The binder covered a largely helical, highly charged surface of a nucleotide pyrophosphohydrolase, running from an aromatic and arginine-rich patch across a band of acidic residues to a short loop. Every structure and outcome described here was computed, and none was measured.

Target sequence: MNIEEAQEMMRKIYLERDQARGVEGTLKRTFEELEELKEAIQNNDTKLAISDEVADVFAWLCSLANLLEIDVANAFYKKYSDVCSKCKESPCVCPESSDMRMTK

Starting minibinder: GLEELVAEANALIAEYANTEGPDEQIEVLKEILDVAQEIVRELKAERRIPPDEDIGYGELNRAIKQVMDFSKAVLDQIAAIRAQ

Modelled complex:
Amino acid sequence: MNIEEAQEMMRKIYLERDQARGVEGTLKRTFEELEELKEAIQNNDTKLAISDEVADVFAWLCSLANLLEIDVANAFYKKYSDVCSKCKESPCVCPESSDMRMTK
Amino acid sequence: GLEELVAEANALIAEYANTEGPDEQIEVLKEILDVAQEIVRELKAERRIPPDEDIGYGELNRAIKQVMDFSKAVLDQIAAIRAQ
């Protein structure tokens, strides 16, 4: 399954309910799931439990994107291009300091 | 369903109380964690439906928190047994 298919799945299942909740309410649910993921990580929960929380956060982000009429896959690939946005390498070779001078 | 999962969790808790030996105790606690996670999955499926102003939404939030707190206690118990 890819990003486009996941976003379409959430549209088919939940779009009507998400529209009734609205953008603000859906964003609130997204933050709620992110807090639950944070709690699971801080509690050193099982990989299964943390994986479920990651899936929940992603599902709510897809729901939010559907309301905002954003194609997540398109937005992602327009912003990220297989290389670091700053140094243009993969993996990233940026120094830890922002003052580093690089000759390209 | 949820009633069956809660009954399964309670049965495993009773089994844990009668289990001796650290390896066996940890295995029962792991089974309890698996059932607790299934309960969280069921509660979250239910929470996705009601609007924020519904009383059921608040009740589901509290129930999810309770189960997650319980799972933390189980994880802490596993760690304590392993430290012995």

The binder met this surface with its second and third helices and the loop between them. Each variant was compared with the parent sequence, the best design up to that point, and its mutations were discarded unless noted.

R41V/K65M was predicted to weaken binding greatly, and the complex could not be modelled reliably. In the parent sequence, R41 on helix 2 formed a salt bridge with target D52, and K65 on helix 3 formed one with target E39. Neither uncharged replacement can do this, although the cost could not be divided between them.

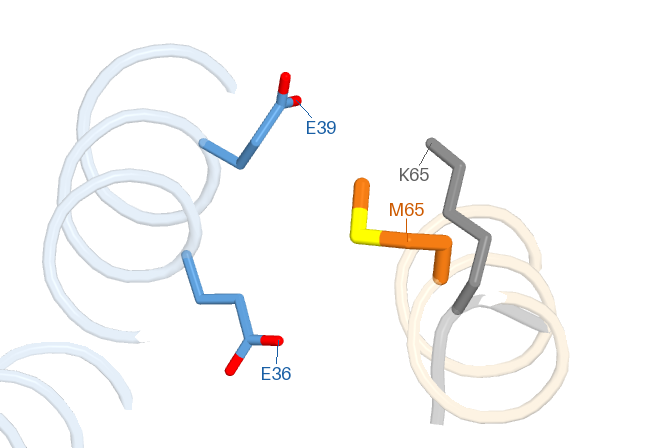
K65M is shown near target E36 and E39, with the old side chain in gray, the new one in orange and target residues in blue. In every panel, a dashed line is a polar contact in that particular model; only those that persist from model to model count as bonds in the text.

A14E left the modelled interface essentially unchanged. Neither residue at this helix 1 position made a lasting contact with the target.

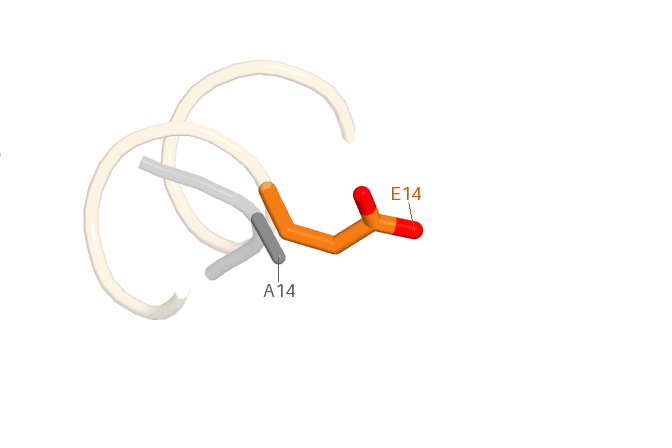
A14E is shown, with no target residue near enough to draw.

V40I/P51A was expected to help and became the parent sequence. Position 40 on helix 2 had no consistent target contact before or after, and in the loop, alanine gave up the marginal contact of P51 with target R29. The contacts did not explain the gain.

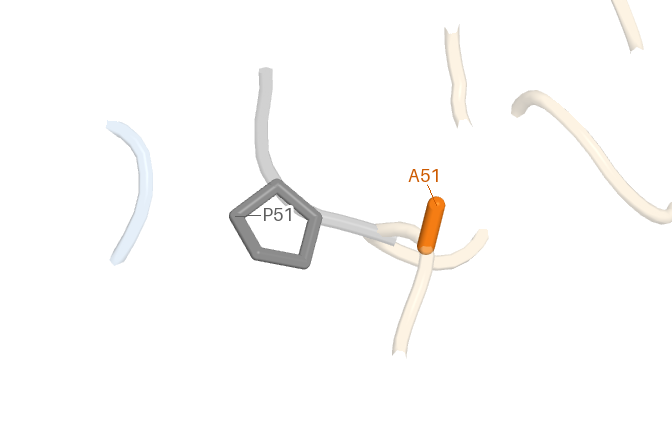
P51A is shown with the old binder overlaid on the new pose and no target residue in drawing range.

With I49F/K72Q, the modelled interface deteriorated sharply. F49 at the end of helix 2 still lay against target R17, and Q72 on helix 3 still lay against target N43. However, binder K65 lost its salt bridge with target E39, and binder D69 no longer sat near that like charge. Helix 3 may have shifted, but neither mutation could be singled out.

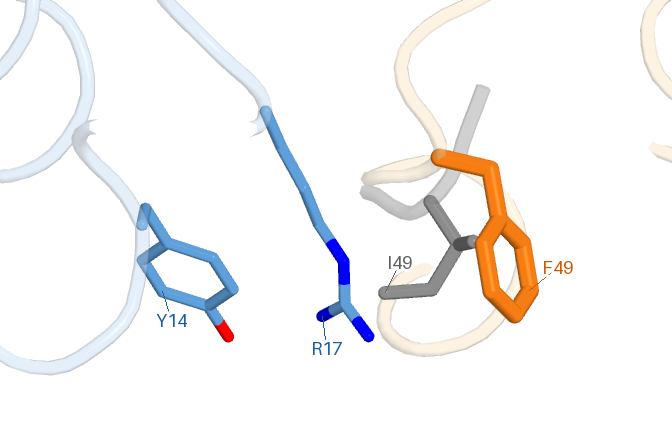
I49F is shown with target Y14 and R17.

R47H was predicted to bind far worse and gave no trustworthy pose. On helix 2, R47 had formed salt bridges with target E33 and E36 and a backbone hydrogen bond with target R29. Histidine is shorter and mostly neutral, so it probably could neither reach nor balance those carboxylates.

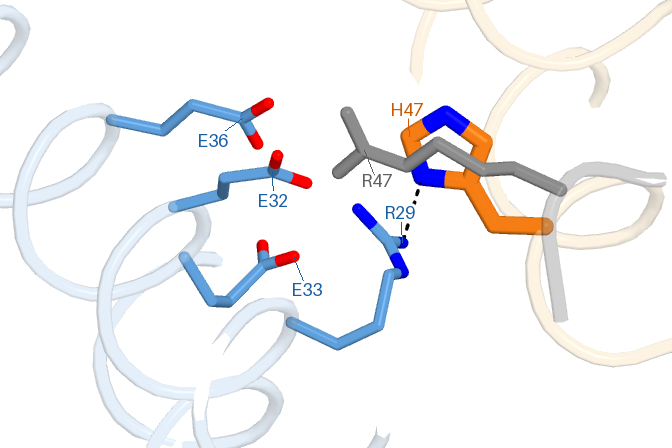
R47H is shown with target R29, E32, E33 and E36.

R48M/P50W was expected to hurt. Like R48 on helix 2, methionine rested on target Y14 and W60 and made a backbone hydrogen bond with target R21. It removed a like-charge pairing with R21, but also the salt bridge with target D18 and the hydrogen bond with target S63. In the loop, W50 replaced proline's faint contacts with a backbone hydrogen bond to target R29. Losing arginine's polar tip was a plausible cause, though tryptophan's bulk may have contributed.

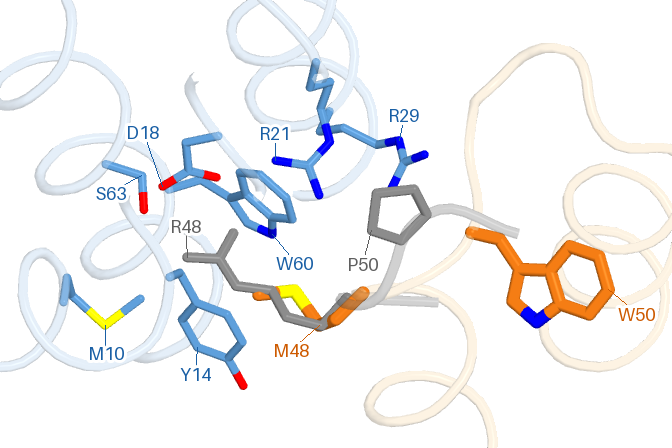
R48M and P50W are shown with target M10, Y14, D18, R21, R29, W60 and S63.

Q37D/Y57E was predicted to weaken binding substantially. Q37 on helix 2 had lain against target L48 and A49 and hydrogen-bonded to target D52, whereas aspartate only placed a negative charge near target D45. On helix 3, E57 formed a salt bridge with target R29 but lost tyrosine's hydrogen bond with target E32. Binder R47 also came close to the like charge of target R29. The new salt bridge apparently could not offset these changes.

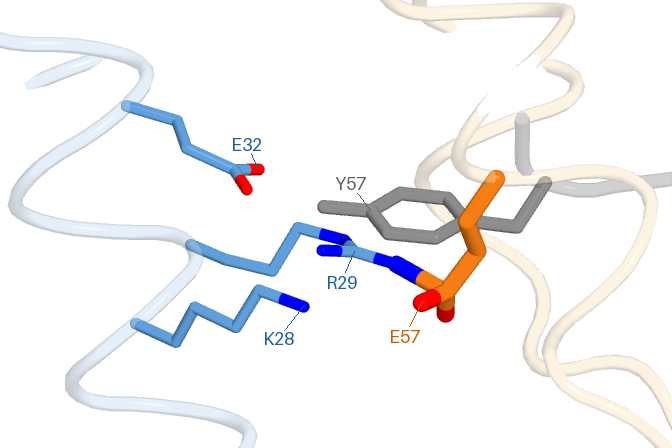
Y57E is shown with target K28, R29 and E32.

G56E made little difference to predicted binding. This helix 3 position had no stable target contact with either residue. Binder R48 lost its bonds to target D18 and S63 in this model, which suggested that their loss was not always costly.

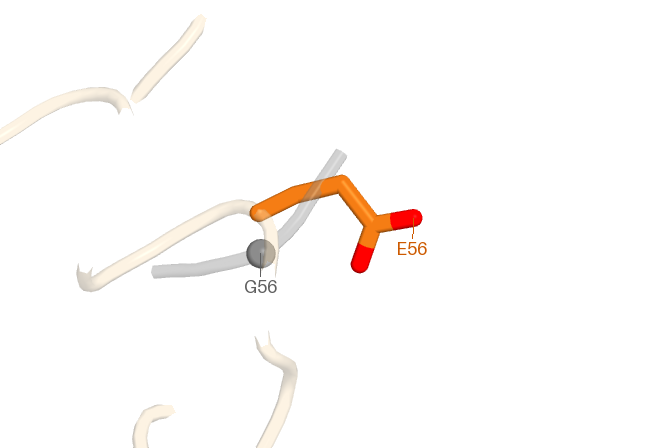
G56E is shown without target residues, as none lay close enough.

The modelled interface deteriorated markedly with L75W. Leucine on helix 3 had rested on D45 in the target's loop, while tryptophan instead lay against target T46 and hydrogen-bonded to the backbone of target N44. The large ring probably did not fit where leucine had sat.

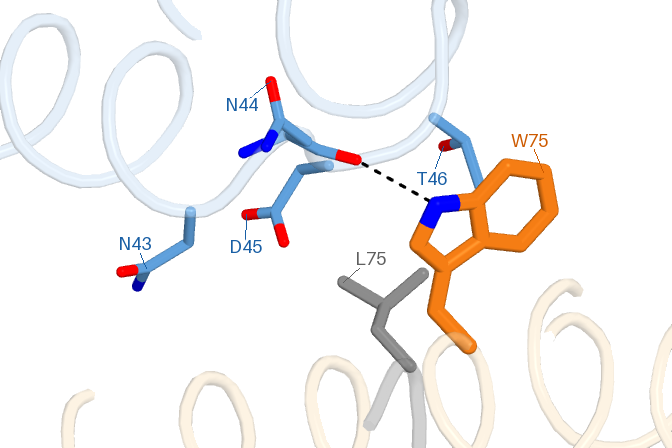
L75W is shown with target N43, N44, D45 and T46.

P50A was predicted to strengthen binding and was carried forward. In the parent sequence, the loop proline only grazed target R21 and R29, whereas A50 made a backbone hydrogen bond with R29. A small, less constrained residue may have let the loop settle against the target. The bond alone was an incomplete explanation, since both W50 and the starting design's proline had also made it.

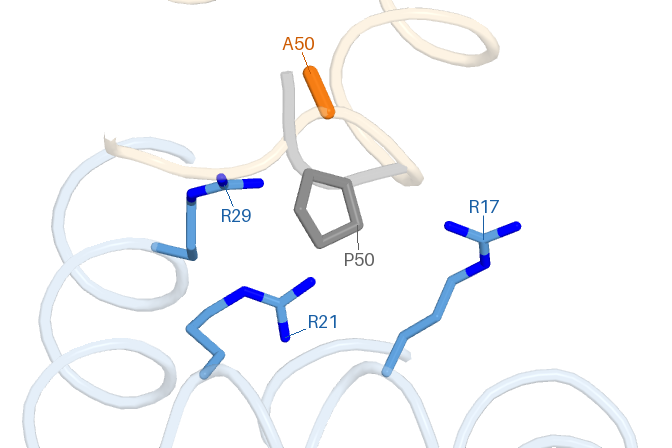
P50A is shown with target R17, R21 and R29.

I49L was predicted to bind about as well as the parent sequence. Leucine preserved both the packing against target R17 and the backbone hydrogen bond to it, as might be expected of a similarly sized aliphatic residue.

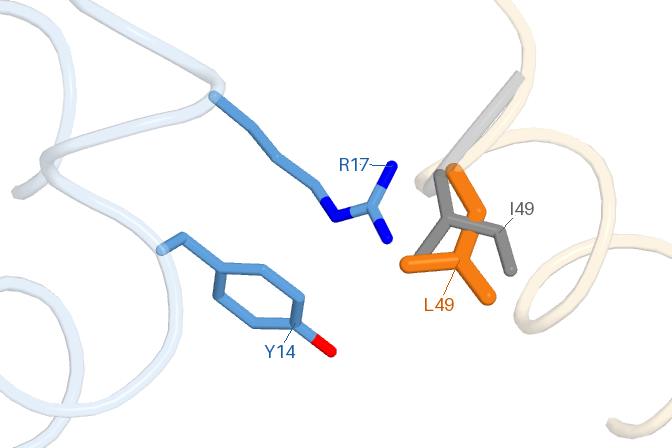
I49L is shown with target Y14 and R17.

D69A/L75F was expected to hurt considerably. Position 69 on helix 3 had no persistent target contact in either model, while F75 lay against target N44 in place of D45. The resemblance to L75W pointed to the aromatic ring, although an effect of D69A could not be excluded.

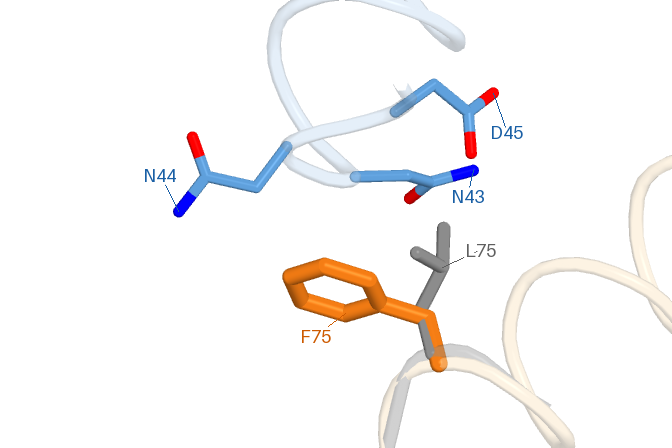
L75F is shown with target N43, N44 and D45.

K44E was predicted to weaken binding severely, leaving no dependable pose. From helix 2, K44 had formed salt bridges with a cluster made up of target E33, E36, E53 and D56. Reversing the charge presumably turned that attraction into repulsion.

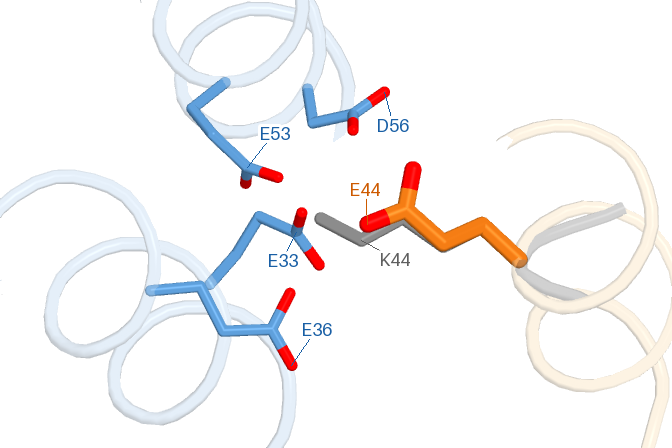
K44E is shown with target E33, E36, E53 and D56.

For R48K/Y57Q, predicted binding was much worse. K48 stayed against target Y14 and W60 and kept the backbone bond to target R21, but despite its charge it engaged neither target D18 nor S63. Q57 retained a hydrogen bond with target R29 but lost tyrosine's packing on it and the bond to target E32. Binder R47 also lost its packing and salt bridge with that glutamate. The losses at E32 may have mattered, but the two mutations were not separated.

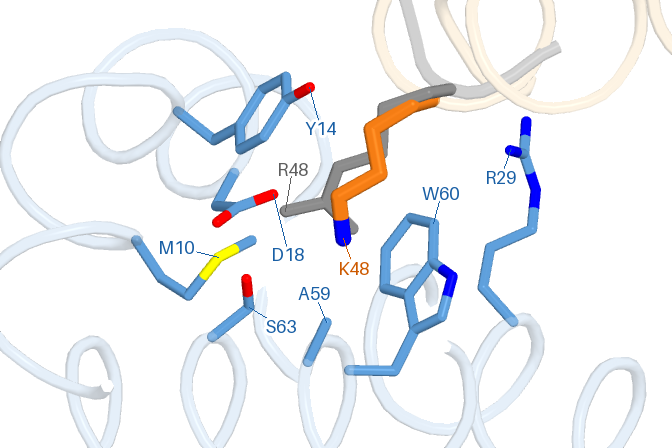
R48K is shown with target M10, Y14, D18, R29, A59, W60 and S63.

L75H was expected to hurt, even though histidine stayed against target D45 and added a hydrogen bond to it. The penalty was smaller than with tryptophan or the phenylalanine-containing variant, both of which lost that contact. Together, these results suggested that a flexible aliphatic side chain suited the site better than a ring.

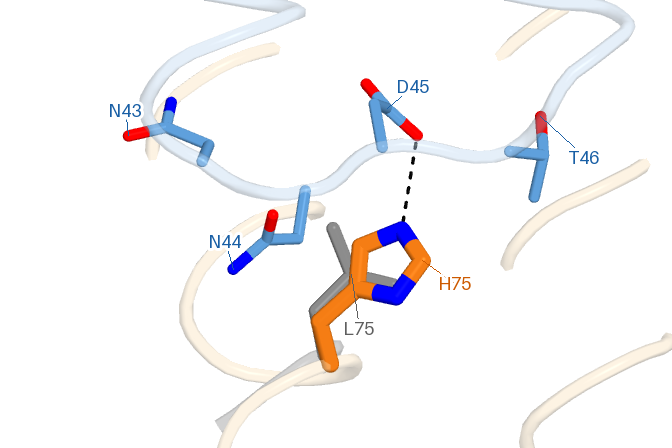
L75H is shown with target N43, N44, D45 and T46.

N61D caused the modelled interface to deteriorate greatly. Asparagine on helix 3 had hydrogen-bonded to target E32, whereas aspartate put a negative charge beside target E32 and E36. Binder R47 also stopped packing on E32. Because the two side chains are nearly the same shape, the likely cause was the exchange of a hydrogen-bond donor for a repelling charge.

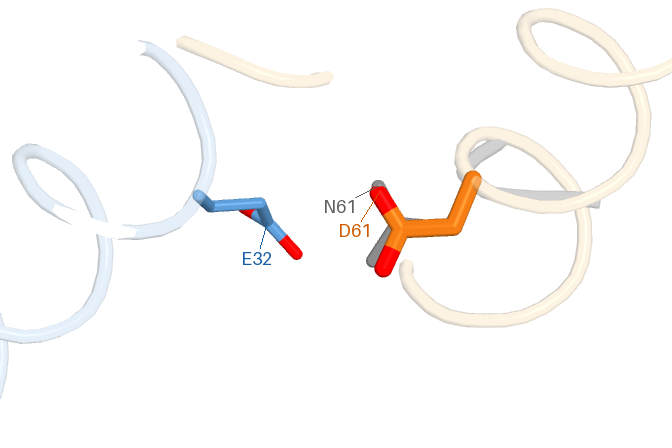
N61D is shown with target E32.

With D34L/S71N, the modelled interface improved, and both mutations were retained. On helix 2, D34 had made no regular target contact, while leucine lightly touched target L48. Position 71 on helix 3 remained without a stable contact, and binder R48 came near the like charge of target R21. The added hydrophobic contact or the removal of an acid near an acidic surface may have helped, but neither mutation was tested alone.

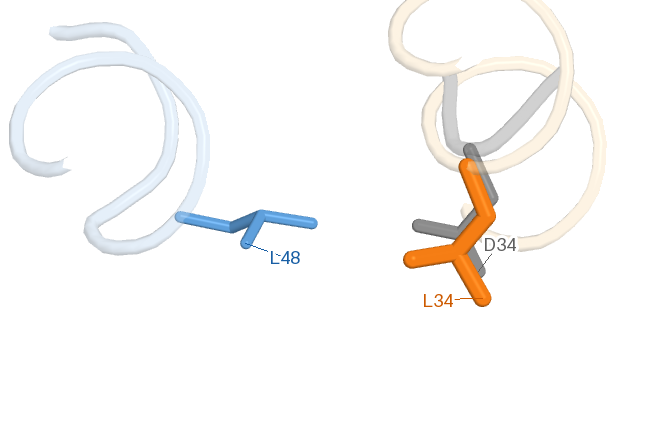
D34L is shown with target L48.

I49V/N61D was predicted to bind much worse, and its pose was too uncertain to interpret. In the parent sequence, I49 had engaged target R17 and N61 had hydrogen-bonded to target E32. N61D alone had already carried a large penalty, so little could be concluded about valine.

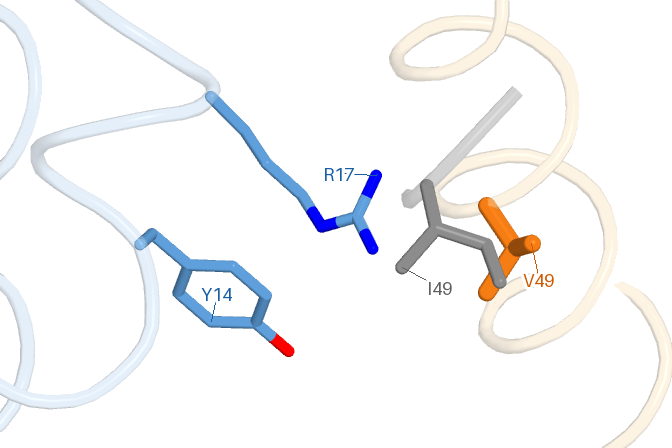
I49V is shown with target Y14 and R17.

D52N/I55P was predicted to strengthen binding and was adopted. Binder D52 in the loop had formed a salt bridge with target R29. Asparagine hydrogen-bonded to that arginine and to the backbone of target G25, and lay against target R21. Position 55, at the start of helix 3, had no lasting target contact before or after. Binder A50 gained a backbone hydrogen bond with target R21, and binder Y57 packed on target E32. An amide can both donate and accept hydrogen bonds, and proline is well tolerated at the start of a helix, so either mutation may have helped seat the loop.

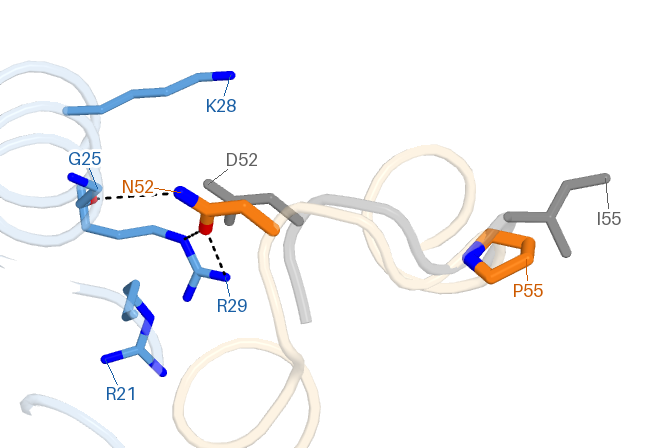
D52N and I55P are shown with target R21, G25, K28 and R29.

The best design carried D34L/V40I/P50A/P51A/D52N/I55P/S71N. It was predicted to bind far better than the starting design, and its interface was modelled with confidence.

Final minibinder: GLEELVAEANALIAEYANTEGPDEQIEVLKEILLVAQEIIRELKAERRIAANEDPGYGELNRAIKQVMDFNKAVLDQIAAIRAQ

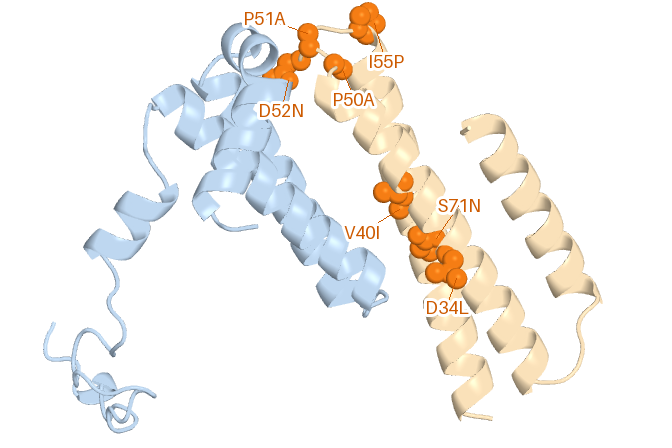
The final complex is shown with the target in pale blue, the binder in pale orange and side chains that differ from the start as orange spheres.

Overall, the predictions favored a binder that met the target's acidic band with positive charges and neutral hydrogen-bond donors. The clearest evidence was for binder K44 in the target's E33, E36, E53 and D56 cluster, binder R47 beside target E32, E33 and E36, and binder N61 at target E32. Paired mutations gave less direct support for keeping binder Q37 and R41 at target D52, K65 at target E39, R48 against target Y14 and W60, and Y57 across target R29 and E32.

At the edges, the models favored leucine at binder position 75 and accepted isoleucine or leucine at 49. Near target R21, G25 and R29, they preferred a binder loop with alanine at 50 and, alongside proline at 55, asparagine at 52. The changes predicted to be worth avoiding were acids facing the acidic band, a shorter and mostly neutral residue at binder position 47, and aromatic rings at 75.